User: The target is a fibronectin type-III domain-containing protein from Trichonephila clavata, possibly a single domain of it: MRKIITKLVINSIQLFLSGQPDPVRNCVLTNRSQTWLMVDCEAGYNGGLPQRFHLDVYNSAVDHLQLNMTSNDAPVFSVGNLPPGTPFVLVIYASNEKGKSNSVALLGNTLSIRDQENGKIQ

The starting binder is a nanobody: QVQLVESGGGLVQAGGSLRLSCAASERGVIIEVAGWFRQAPGKEREFVAAIIMSTGRTDYADSVKGRFTISRDNNKNTISLQMNSLKPEDTAVYYCAAVRLIRRGGLVKPRLHWGQGTQVTVSS

Modelled complex:
């Protein structure tokens, strides 16, 4: 079998035997501040192909996507520049050339800025 | 269309216990993560506890660790918050929260639902 044909057959077998990644596991918010959150998950099986990890951050006060991030190494994210005192939904998933894993969700919030809001009209 | 129904609030003396419950109104709806927030008069709503419905993993605010326990019952699509060693500082309206993931055309978008709130008052 010629060198080029052999490489194409091997690549086709790898793609055929591979699948989308498994979901990340054991996700936690490991740190919180007034303006940032840390997400730490365990990677699942990559499906037989190199995988990447994604974080979508939804601002639940206004129900829209605040930002997204991608990590090539591990499902660990540091998300800054967030509004304080705000609930967020965090959606985490993996992807490879075959597709996306099922998503997992976290519910959390940034801490309130301690100011002189006591007694003021909101 | 998911409605969350809270129960179990009330008046209790410091050192006492209460158990809050929250049930989703519609069966067959998959809740991914659920939890509790609270809001005292003149303050912002703050996180109390959350639980991942599929695994049972929990997360707690530092102010309640060791005193409060969140739990789930996937058969009834409910969560509970056992509150022990209550302090006057725990006085607040407690809100149930639940997250669903909506699949639409290959995209996944979360939807956060809130309950109406239940009053917890801790007297000294």
């Amino acid at each position: 079998m010629r060198k080029i044909i052999t490489k194409l057959v091997i690549n086709s077998i790898q793609l055929f035997l591979s699948g989308q990644p498994d979901p990340v596991r054991n996700c936690v918010l490991t740190n919180r501040s007034q303006t940032w959150l840390m997400v730490d998950c365990e990677a699942g099986y990559n499906g037989g192909l190199p995988q990447r990890f994604h974080l979508d951050v939804y601002n639940s006060a206004v129900d829209h996507l605040q930002l997204n991030m991608t990590s090539n190494d591990a499902p660990v994210f540091s998300v800054g520049n967030l509004p304080p005192g705000t609930p967020f939904v965090l959606v985490i998933y993996a992807s490879n050339e075959k597709g996306k894993s099922n998503s997992v969700a976290l519910l959390g919030n940034t801490l309130s800025i301690r100011d002189q809001e006591n007694g003021k009209i909101q | 269309q998911v409605q969350l129904v809270e129960s179990g609030g009330g008046l209790v003396q410091a050192g006492g216990s209460l158990r809050l419950s929250c049930a989703a109104s519609e069966r067959g709806v998959i809740i991914e993560v659920a939890g509790w927030f609270r809001q005292a008069p003149g303050k912002e709503r703050e996180f109390v506890a959350a639980i991942i419905m599929s695994t049972g993993r929990t997360d707690y605010a530092d102010s309640v660790k060791g005193r409060f326990t969140i739990s789930r019952d996937n058969n009834k699509n409910t969560i509970s918050l056992q509150m022990n060693s209550l302090k006057p500082e725990d006085t607040a309206v407690y809100y149930c929260a639940a997250v669903r993931l909506i699949r639409r055309g290959g995209l996944v978008k979360p939807r956060l639902h809130w309950g109406q709130g239940t009053q917890v008052t801790v007297s000294s």

Where do they meet?

Advisor: On a largely strand-built face of the target, with hydrophobic Val89, Ala105 and Leu107 and polar Asn26, Arg32 and Ser60. Nothing here comes from an assay: structures and effects on binding are all model predictions. Numbering is sequential along each chain, without an antibody scheme.

The binder's CDR3 lies against target Tyr58, Ser60, Val89, Val91, Ser103 and Leu107, while CDR1 meets Ala105 and Leu107. CDR2 makes a hydrogen bond to target Asn26 and a salt bridge to Arg32, and the framework rests on target Pro87, Leu107 and Arg32. Each round changes the parent sequence, meaning the best design so far, and is compared with it.

User: Is the binder's Ile52 to His variant better, worse or tied?

Advisor: Better, by prediction. In CDR2, Ile52 only grazes target Ala105 and Leu106, whereas His52 hydrogen-bonds to the backbone of Ala105. Histidine's ring nitrogens can pair with backbone groups as isoleucine cannot, which probably explains the gain. His52 enters the parent sequence.

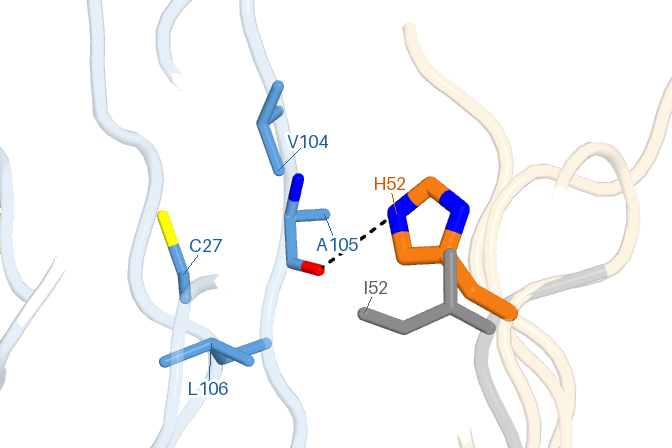
Binder Ile52 to His near target Val104, Ala105 and Leu106, with the old side chain gray, the new one orange and target residues blue. Dashes in these pictures mark polar contacts in a single prediction; only those that persist from model to model count as bonds in the text.

User: With binder Val108 to Ile, is binding tighter or looser?

Advisor: Looser, in the model. Val108 in CDR3 brushes target Tyr58 and Ser103, and isoleucine brushes only Tyr58. Neighbouring binder Lys109 also stops packing on Tyr58, so the extra carbon may disturb the loop. Valine stays.

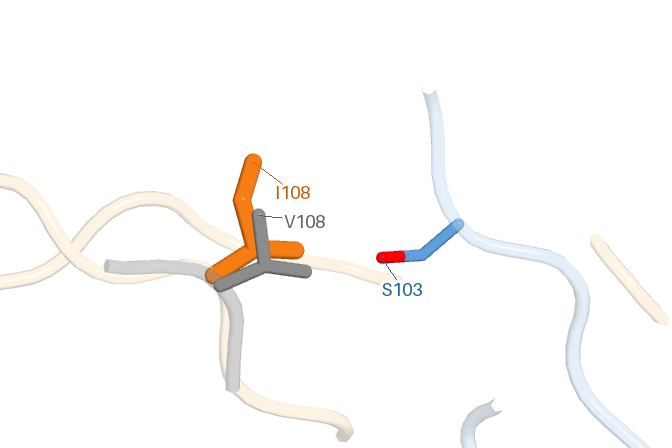
Binder Val108 to Ile beside target Ser103.

User: What happens when the binder carries Leu112 to Ala?

Advisor: Predicted binding deteriorates sharply. Leu112 in CDR3 nestles against target Ser60, Val89 and Leu107, and the alanine variant cannot be placed reliably on the target. A lone methyl group presumably leaves this mostly hydrophobic patch unfilled. Leucine is kept.

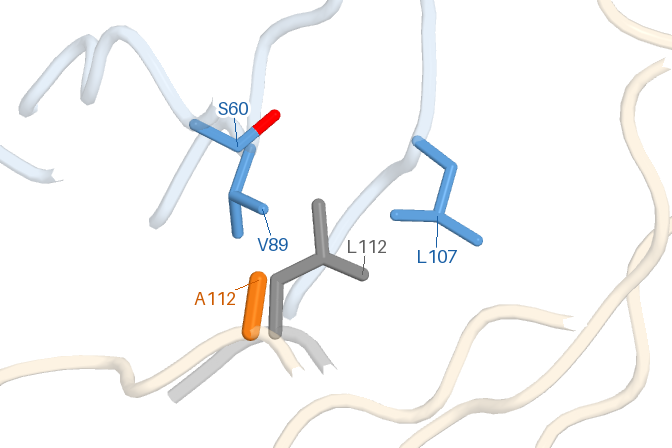
Binder Leu112 to Ala with target Ser60, Val89 and Leu107.

User: Would binder Asp59 to Ile, Val99 to Asp and Leu112 to Ile together make binding weaker or stronger?

Advisor: Much weaker, the model predicts, and the parent sequence stands. In it, CDR2's Asp59 forms the salt bridge with target Arg32, while CDR3's Val99 and Leu112 both lean on target Val89. The variant has no dependable binding position. Removing an ion pair, putting charge beside a hydrophobic residue and shifting a side-chain branch could each hurt, but their shares cannot be separated.

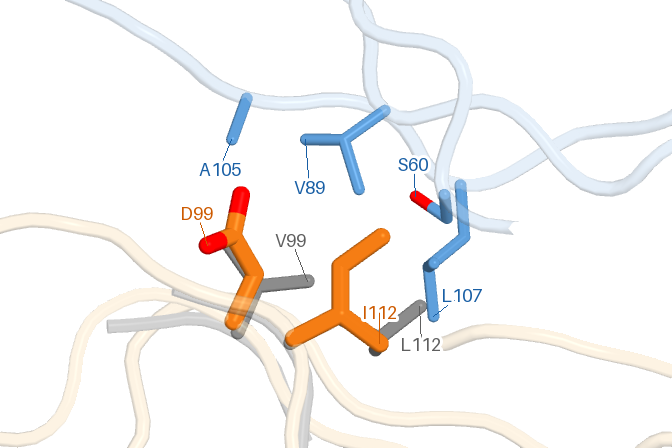
Binder Leu112 to Ile and Val99 to Asp, overlaid on the parent's pose, with target Ser60, Val89, Ala105 and Leu107.

User: How does binder Val33 to Ala with Arg103 to Tyr rate: better, worse or tied?

Advisor: Worse, as computed, so neither is taken up. In CDR1, valine's packing on target Ala105 and Leu107 dwindles to a light touch. In CDR3, Arg103 has no lasting contact, and tyrosine merely skims target Ser103. Binder Arg57 gains packing on target Val28 but loses its hydrogen bond to Asn26, and binder Lys109 leaves target Tyr58. Either change could be responsible.

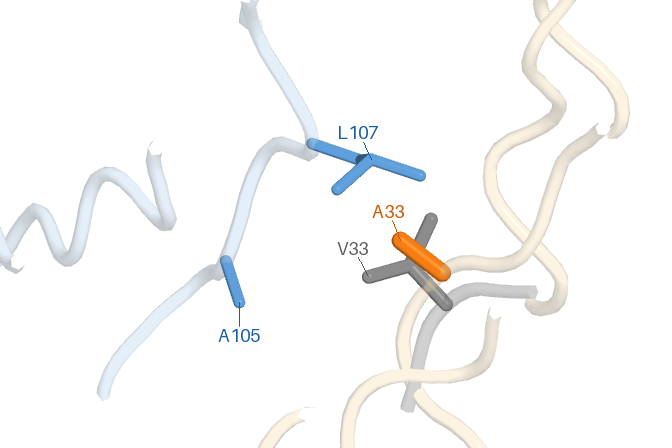
Binder Val33 to Ala with target Ala105 and Leu107.

User: Does binder Asp59 to Glu hold the target more tightly or more loosely?

Advisor: Far more loosely, by prediction. Both acids form the salt bridge with target Arg32, so the contacts do not explain the drop. Glutamate is one carbon longer and may fit the space less comfortably. Aspartate stays.

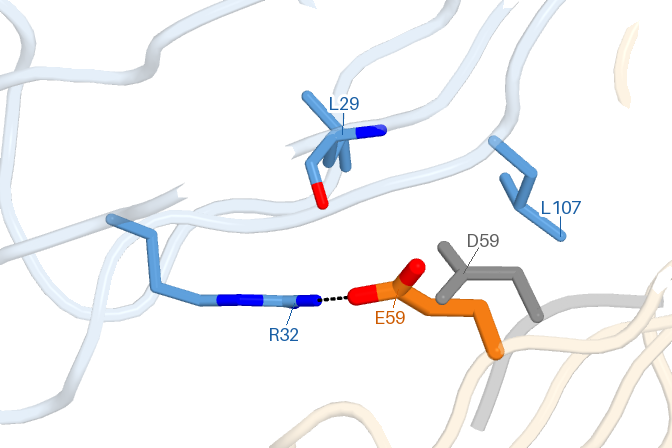
Binder Asp59 to Glu with target Leu29, Arg32 and Leu107.

User: What do Arg57 to Ile, Asp59 to Phe and Gly106 to Tyr do in the binder?

Advisor: Modelled binding falls steeply, and the set is dropped. In the parent, CDR2's Arg57 packs against and hydrogen-bonds to target Asn26, Asp59 pairs with target Arg32, and CDR3's Gly106 grazes target Lys100. No trustworthy arrangement emerges for the variant. Losing the acid is a plausible cause, though no single change is isolated.

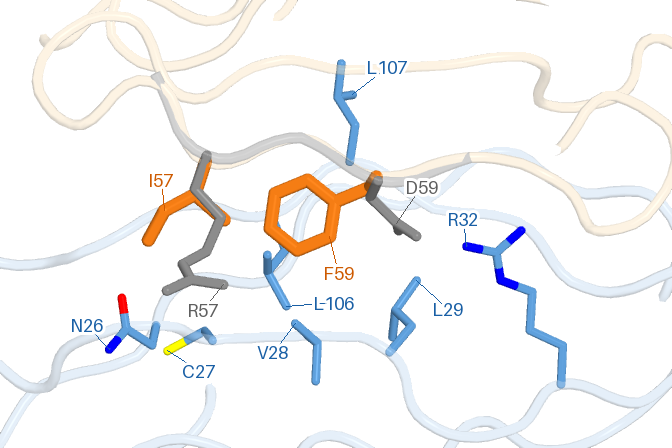
Binder Asp59 to Phe and Arg57 to Ile, overlaid on the parent's pose, with target Asn26, Val28, Leu29 and Arg32.

User: Is binder Ala34 to Ile weaker or stronger?

Advisor: Much weaker, in the prediction. Ala34 in CDR1 lightly touches target Leu107, and isoleucine keeps no consistent target contact. The larger, branched side chain may disturb the binder's own packing, though that slight contact says little. Alanine remains.

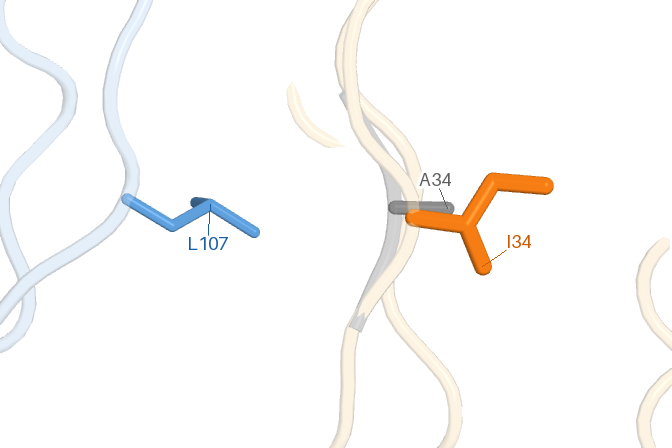
Binder Ala34 to Ile beside target Leu107.

User: Better, worse or a tie for binder Asp59 to Thr with Gly106 to Leu?

Advisor: Far worse, as modelled, and neither is kept. The salt bridge to target Arg32 and glycine's faint contact with target Lys100 both go, and neither new residue settles against the target. Binder Phe47 also comes off Arg32, and binder Lys109 off target Tyr58. Neutral threonine cannot supply an ion pair, but leucine may contribute by restricting the loop.

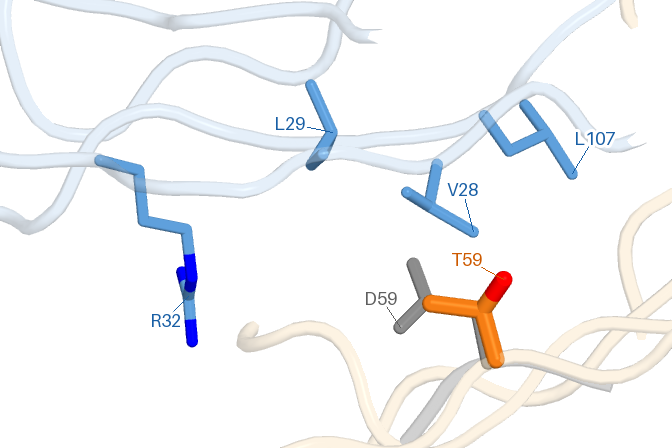
Binder Asp59 to Thr with target Val28, Leu29, Arg32 and Leu107.

User: Does binder Asp59 to Asn tighten or loosen binding?

Advisor: It is predicted to loosen it greatly. Asparagine is about aspartate's size but cannot form its salt bridge with target Arg32, and the variant's placement becomes uncertain. Together with the glutamate round, this suggests that both charge and length matter. Asp59 stays.

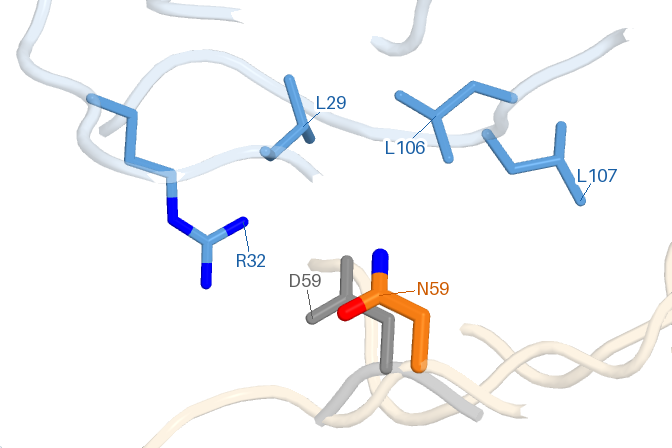
Binder Asp59 to Asn with target Leu29, Arg32, Leu106 and Leu107.

User: What becomes of binding with Gly35 to Leu in the binder?

Advisor: It is expected to deteriorate badly. Gly35 in CDR1 just reaches target Leu107, and with leucine the model finds no convincing fit. There may be no room for a bulky side chain here. Glycine is retained.

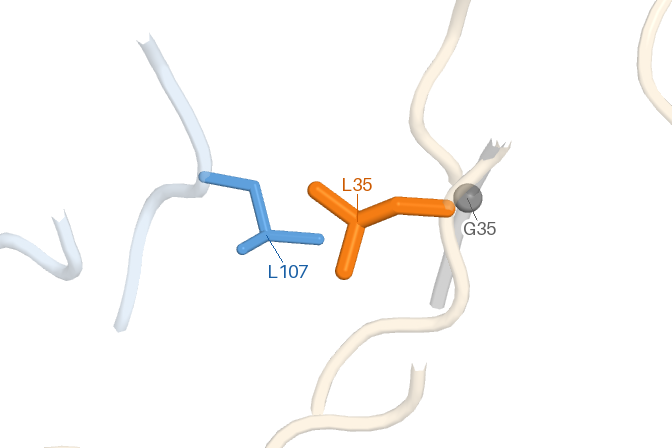
Binder Gly35 to Leu, overlaid on the parent's pose, beside target Leu107.

User: Weaker or stronger with binder Val33 to Ala, Arg57 to Ile and Leu107 to Asp?

Advisor: Stronger, by prediction, and all three join the parent sequence. Ile57 gives up arginine's hydrogen bond to target Asn26 but packs on both Asn26 and Val28. Ala33 trades valine's packing for light contact with target Ala105, Leu106 and Leu107. Binder position 107, in CDR3, has no regular contact before or after. Meanwhile, binder Ala50 gains packing on target Leu107, and binder Leu101 on target Ala105.

The surfaces may be seating differently, but no one change can take the credit. Ala33 and Ile57 each appear in an earlier, lower-ranked combination, so a group's result is no verdict on each member.

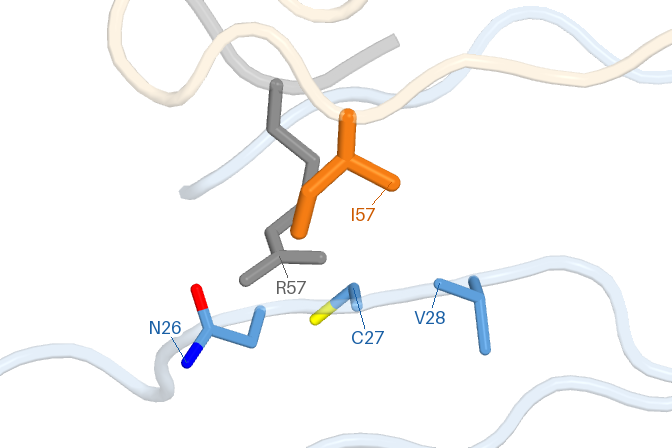
Binder Arg57 to Ile with target Asn26, Cys27 and Val28.

User: Where does binder Ile57 to Asn land: better, worse or tied?

Advisor: Worse, in the model. Isoleucine packs on target Asn26 and Val28, while asparagine only skims those two and Cys27. Its polar amide seems a poor substitute for hydrophobic contact with valine. Ile57 stays.

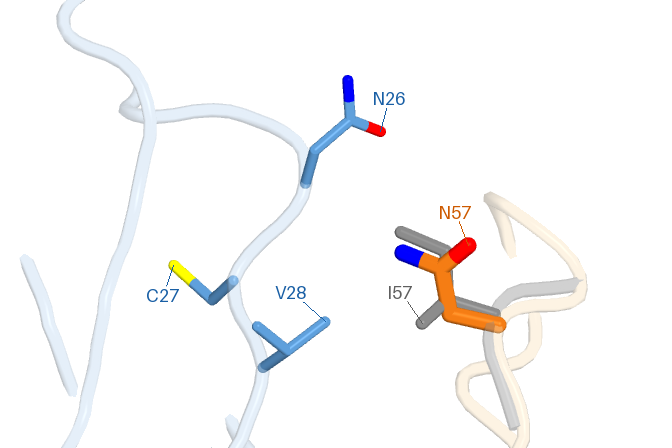
Binder Ile57 to Asn with target Asn26, Cys27 and Val28.

User: Is binding tighter or looser with binder Asp59 to Arg, Ala97 to Met and Val99 to Phe?

Advisor: Much looser, as computed, and none carries forward. In the parent, Asp59 pairs with target Arg32, CDR3's Ala97 brushes target Leu107, and Val99 rests on target Val89. The variant yields no reliable complex. Arginine facing arginine could repel, and the two larger CDR3 residues could crowd the interface, but these effects are entangled.

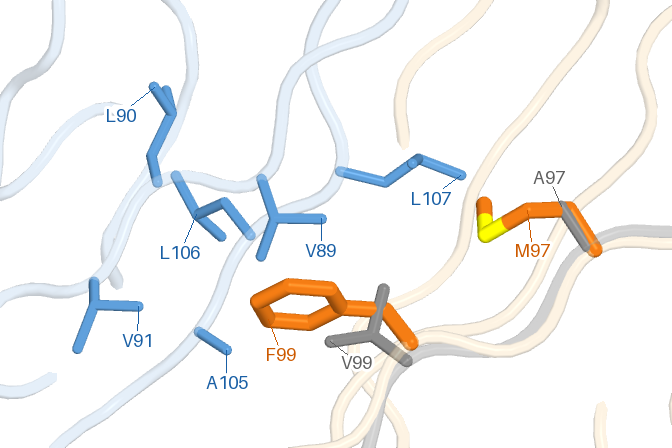
Binder Val99 to Phe and Ala97 to Met, overlaid on the parent's pose, with target Val89, Val91, Ala105 and Leu107.

User: How does binding respond to binder Thr55 to Ser and Leu112 to Phe?

Advisor: Predicted binding declines, so the parent is unchanged. At CDR2 position 55, either residue only grazes target Asn26. Phe112 keeps leucine's contacts with target Ser60, Val89 and Leu107, but framework Phe37 loses target Leu107 and framework Trp114 loses target Pro87. The ring may push those neighbours away, although it is not tested alone.

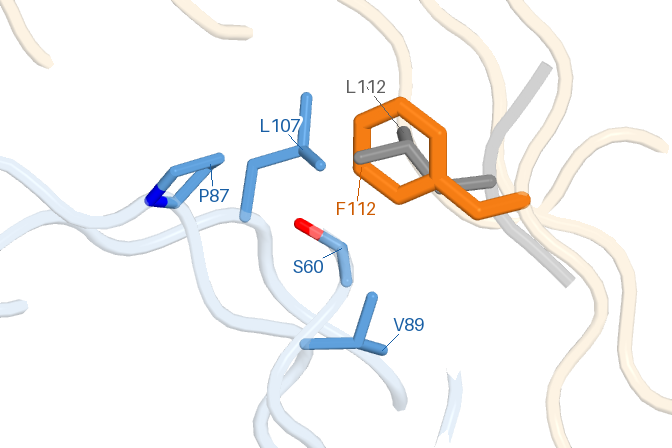
Binder Leu112 to Phe with target Ser60, Pro87, Val89 and Leu107.

User: Would binder Val99 to Tyr be weaker or stronger?

Advisor: Far weaker, according to the model. Valine sits against target Val89, whereas the tyrosine variant has no well-defined position on the target. A compact hydrophobic side chain seems to suit this spot, which also fits the earlier combinations containing aspartate or phenylalanine. Valine is kept.

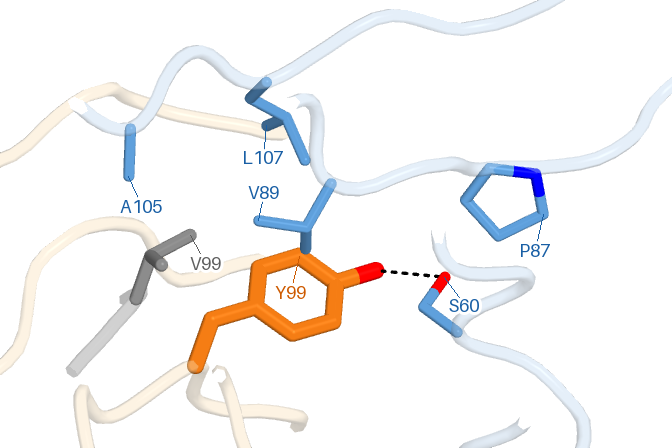
Binder Val99 to Tyr, overlaid on the parent's pose, with target Ser60, Val89, Ala105 and Leu107.

User: Is binder Thr55 to Ser with Leu101 to Glu better, worse or a tie?

Advisor: Better, by prediction, and both enter the parent sequence. Ser55 brushes target Asn26 as threonine does. In CDR3, Leu101 packs on target Ser103 and Ala105, but glutamate holds no steady contact. Instead, the binder's CDR1 residue Glu32 gains packing on target Val104 and a hydrogen bond to the Ala105 backbone, and binder His52 packs on target Leu106.

Those gains seem to outweigh the losses, which include binder Phe37 on target Leu107 and binder Pro110 on target Val91. Removing leucine may make room for Glu32, but neither change is isolated.

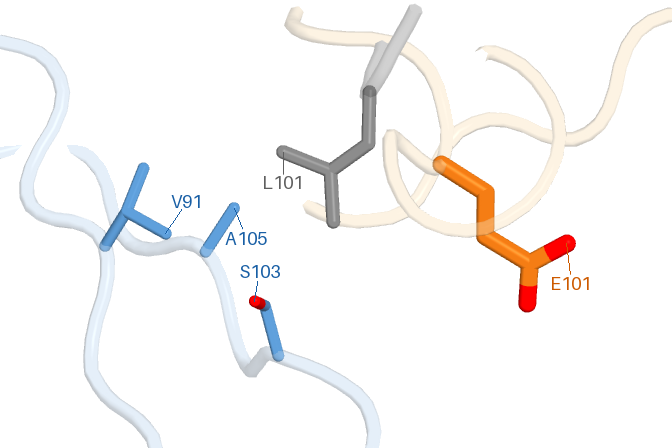
Binder Leu101 to Glu with target Val91, Ser103 and Ala105.

User: Does binder Glu32 to Asp bind more tightly or more loosely?

Advisor: Much more loosely, in the prediction. Glutamate packs on target Val104 and Ala105 and hydrogen-bonds to the latter's backbone. Aspartate has the same charge but sustains none of this, probably because it is too short. Binder Pro110 regains target Val91 without making up the loss, so Glu32 stays.

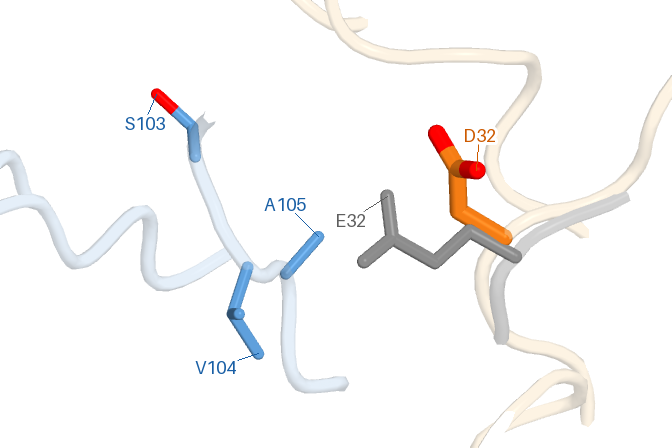
Binder Glu32 to Asp with target Ser103, Val104 and Ala105.

User: Which design is best overall?

Advisor: The one carrying Val33 to Ala, Ile52 to His, Thr55 to Ser, Arg57 to Ile, Leu101 to Glu and Leu107 to Asp. It is predicted to bind far better than the start, with a confidently modelled interface.

Its sequence is: QVQLVESGGGLVQAGGSLRLSCAASERGVIIEAAGWFRQAPGKEREFVAAIHMSSGITDYADSVKGRFTISRDNNKNTISLQMNSLKPEDTAVYYCAAVREIRRGGDVKPRLHWGQGTQVTVSS

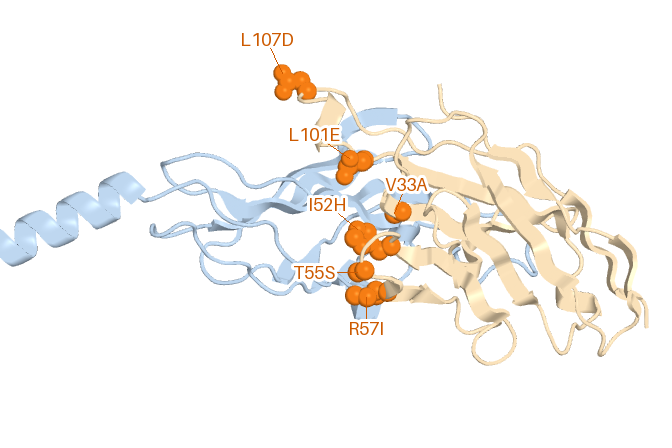
The whole final complex, with the target pale blue, the binder pale orange and side chains that differ from the start as orange spheres.

User: What does this target want from a binder?

Advisor: The predictions favor two acids of particular lengths: binder Asp59 for target Arg32, and binder Glu32 to reach the backbone of target Ala105. They favor histidine at binder position 52, which ends up packed on target Val104 and Leu106, and isoleucine over asparagine at 57, against target Asn26 and Val28.

Around target Val89, they favor moderately sized hydrophobic residues, the binder's Val99 and Leu112. Further support comes from binder Lys109 and Pro110 on target Tyr58, binder Ile102 on target Val91 and Ser103, binder Phe37 and Trp114 on target Pro87, and binder Phe47 on target Arg32, though none of these is varied.

In the binder, the predictions argue against replacing Asp59, shortening Glu32, shrinking Leu112, enlarging Val108 or putting a large ring at 99. They also favor keeping Ala34 and Gly35 small where the binder meets target Leu107.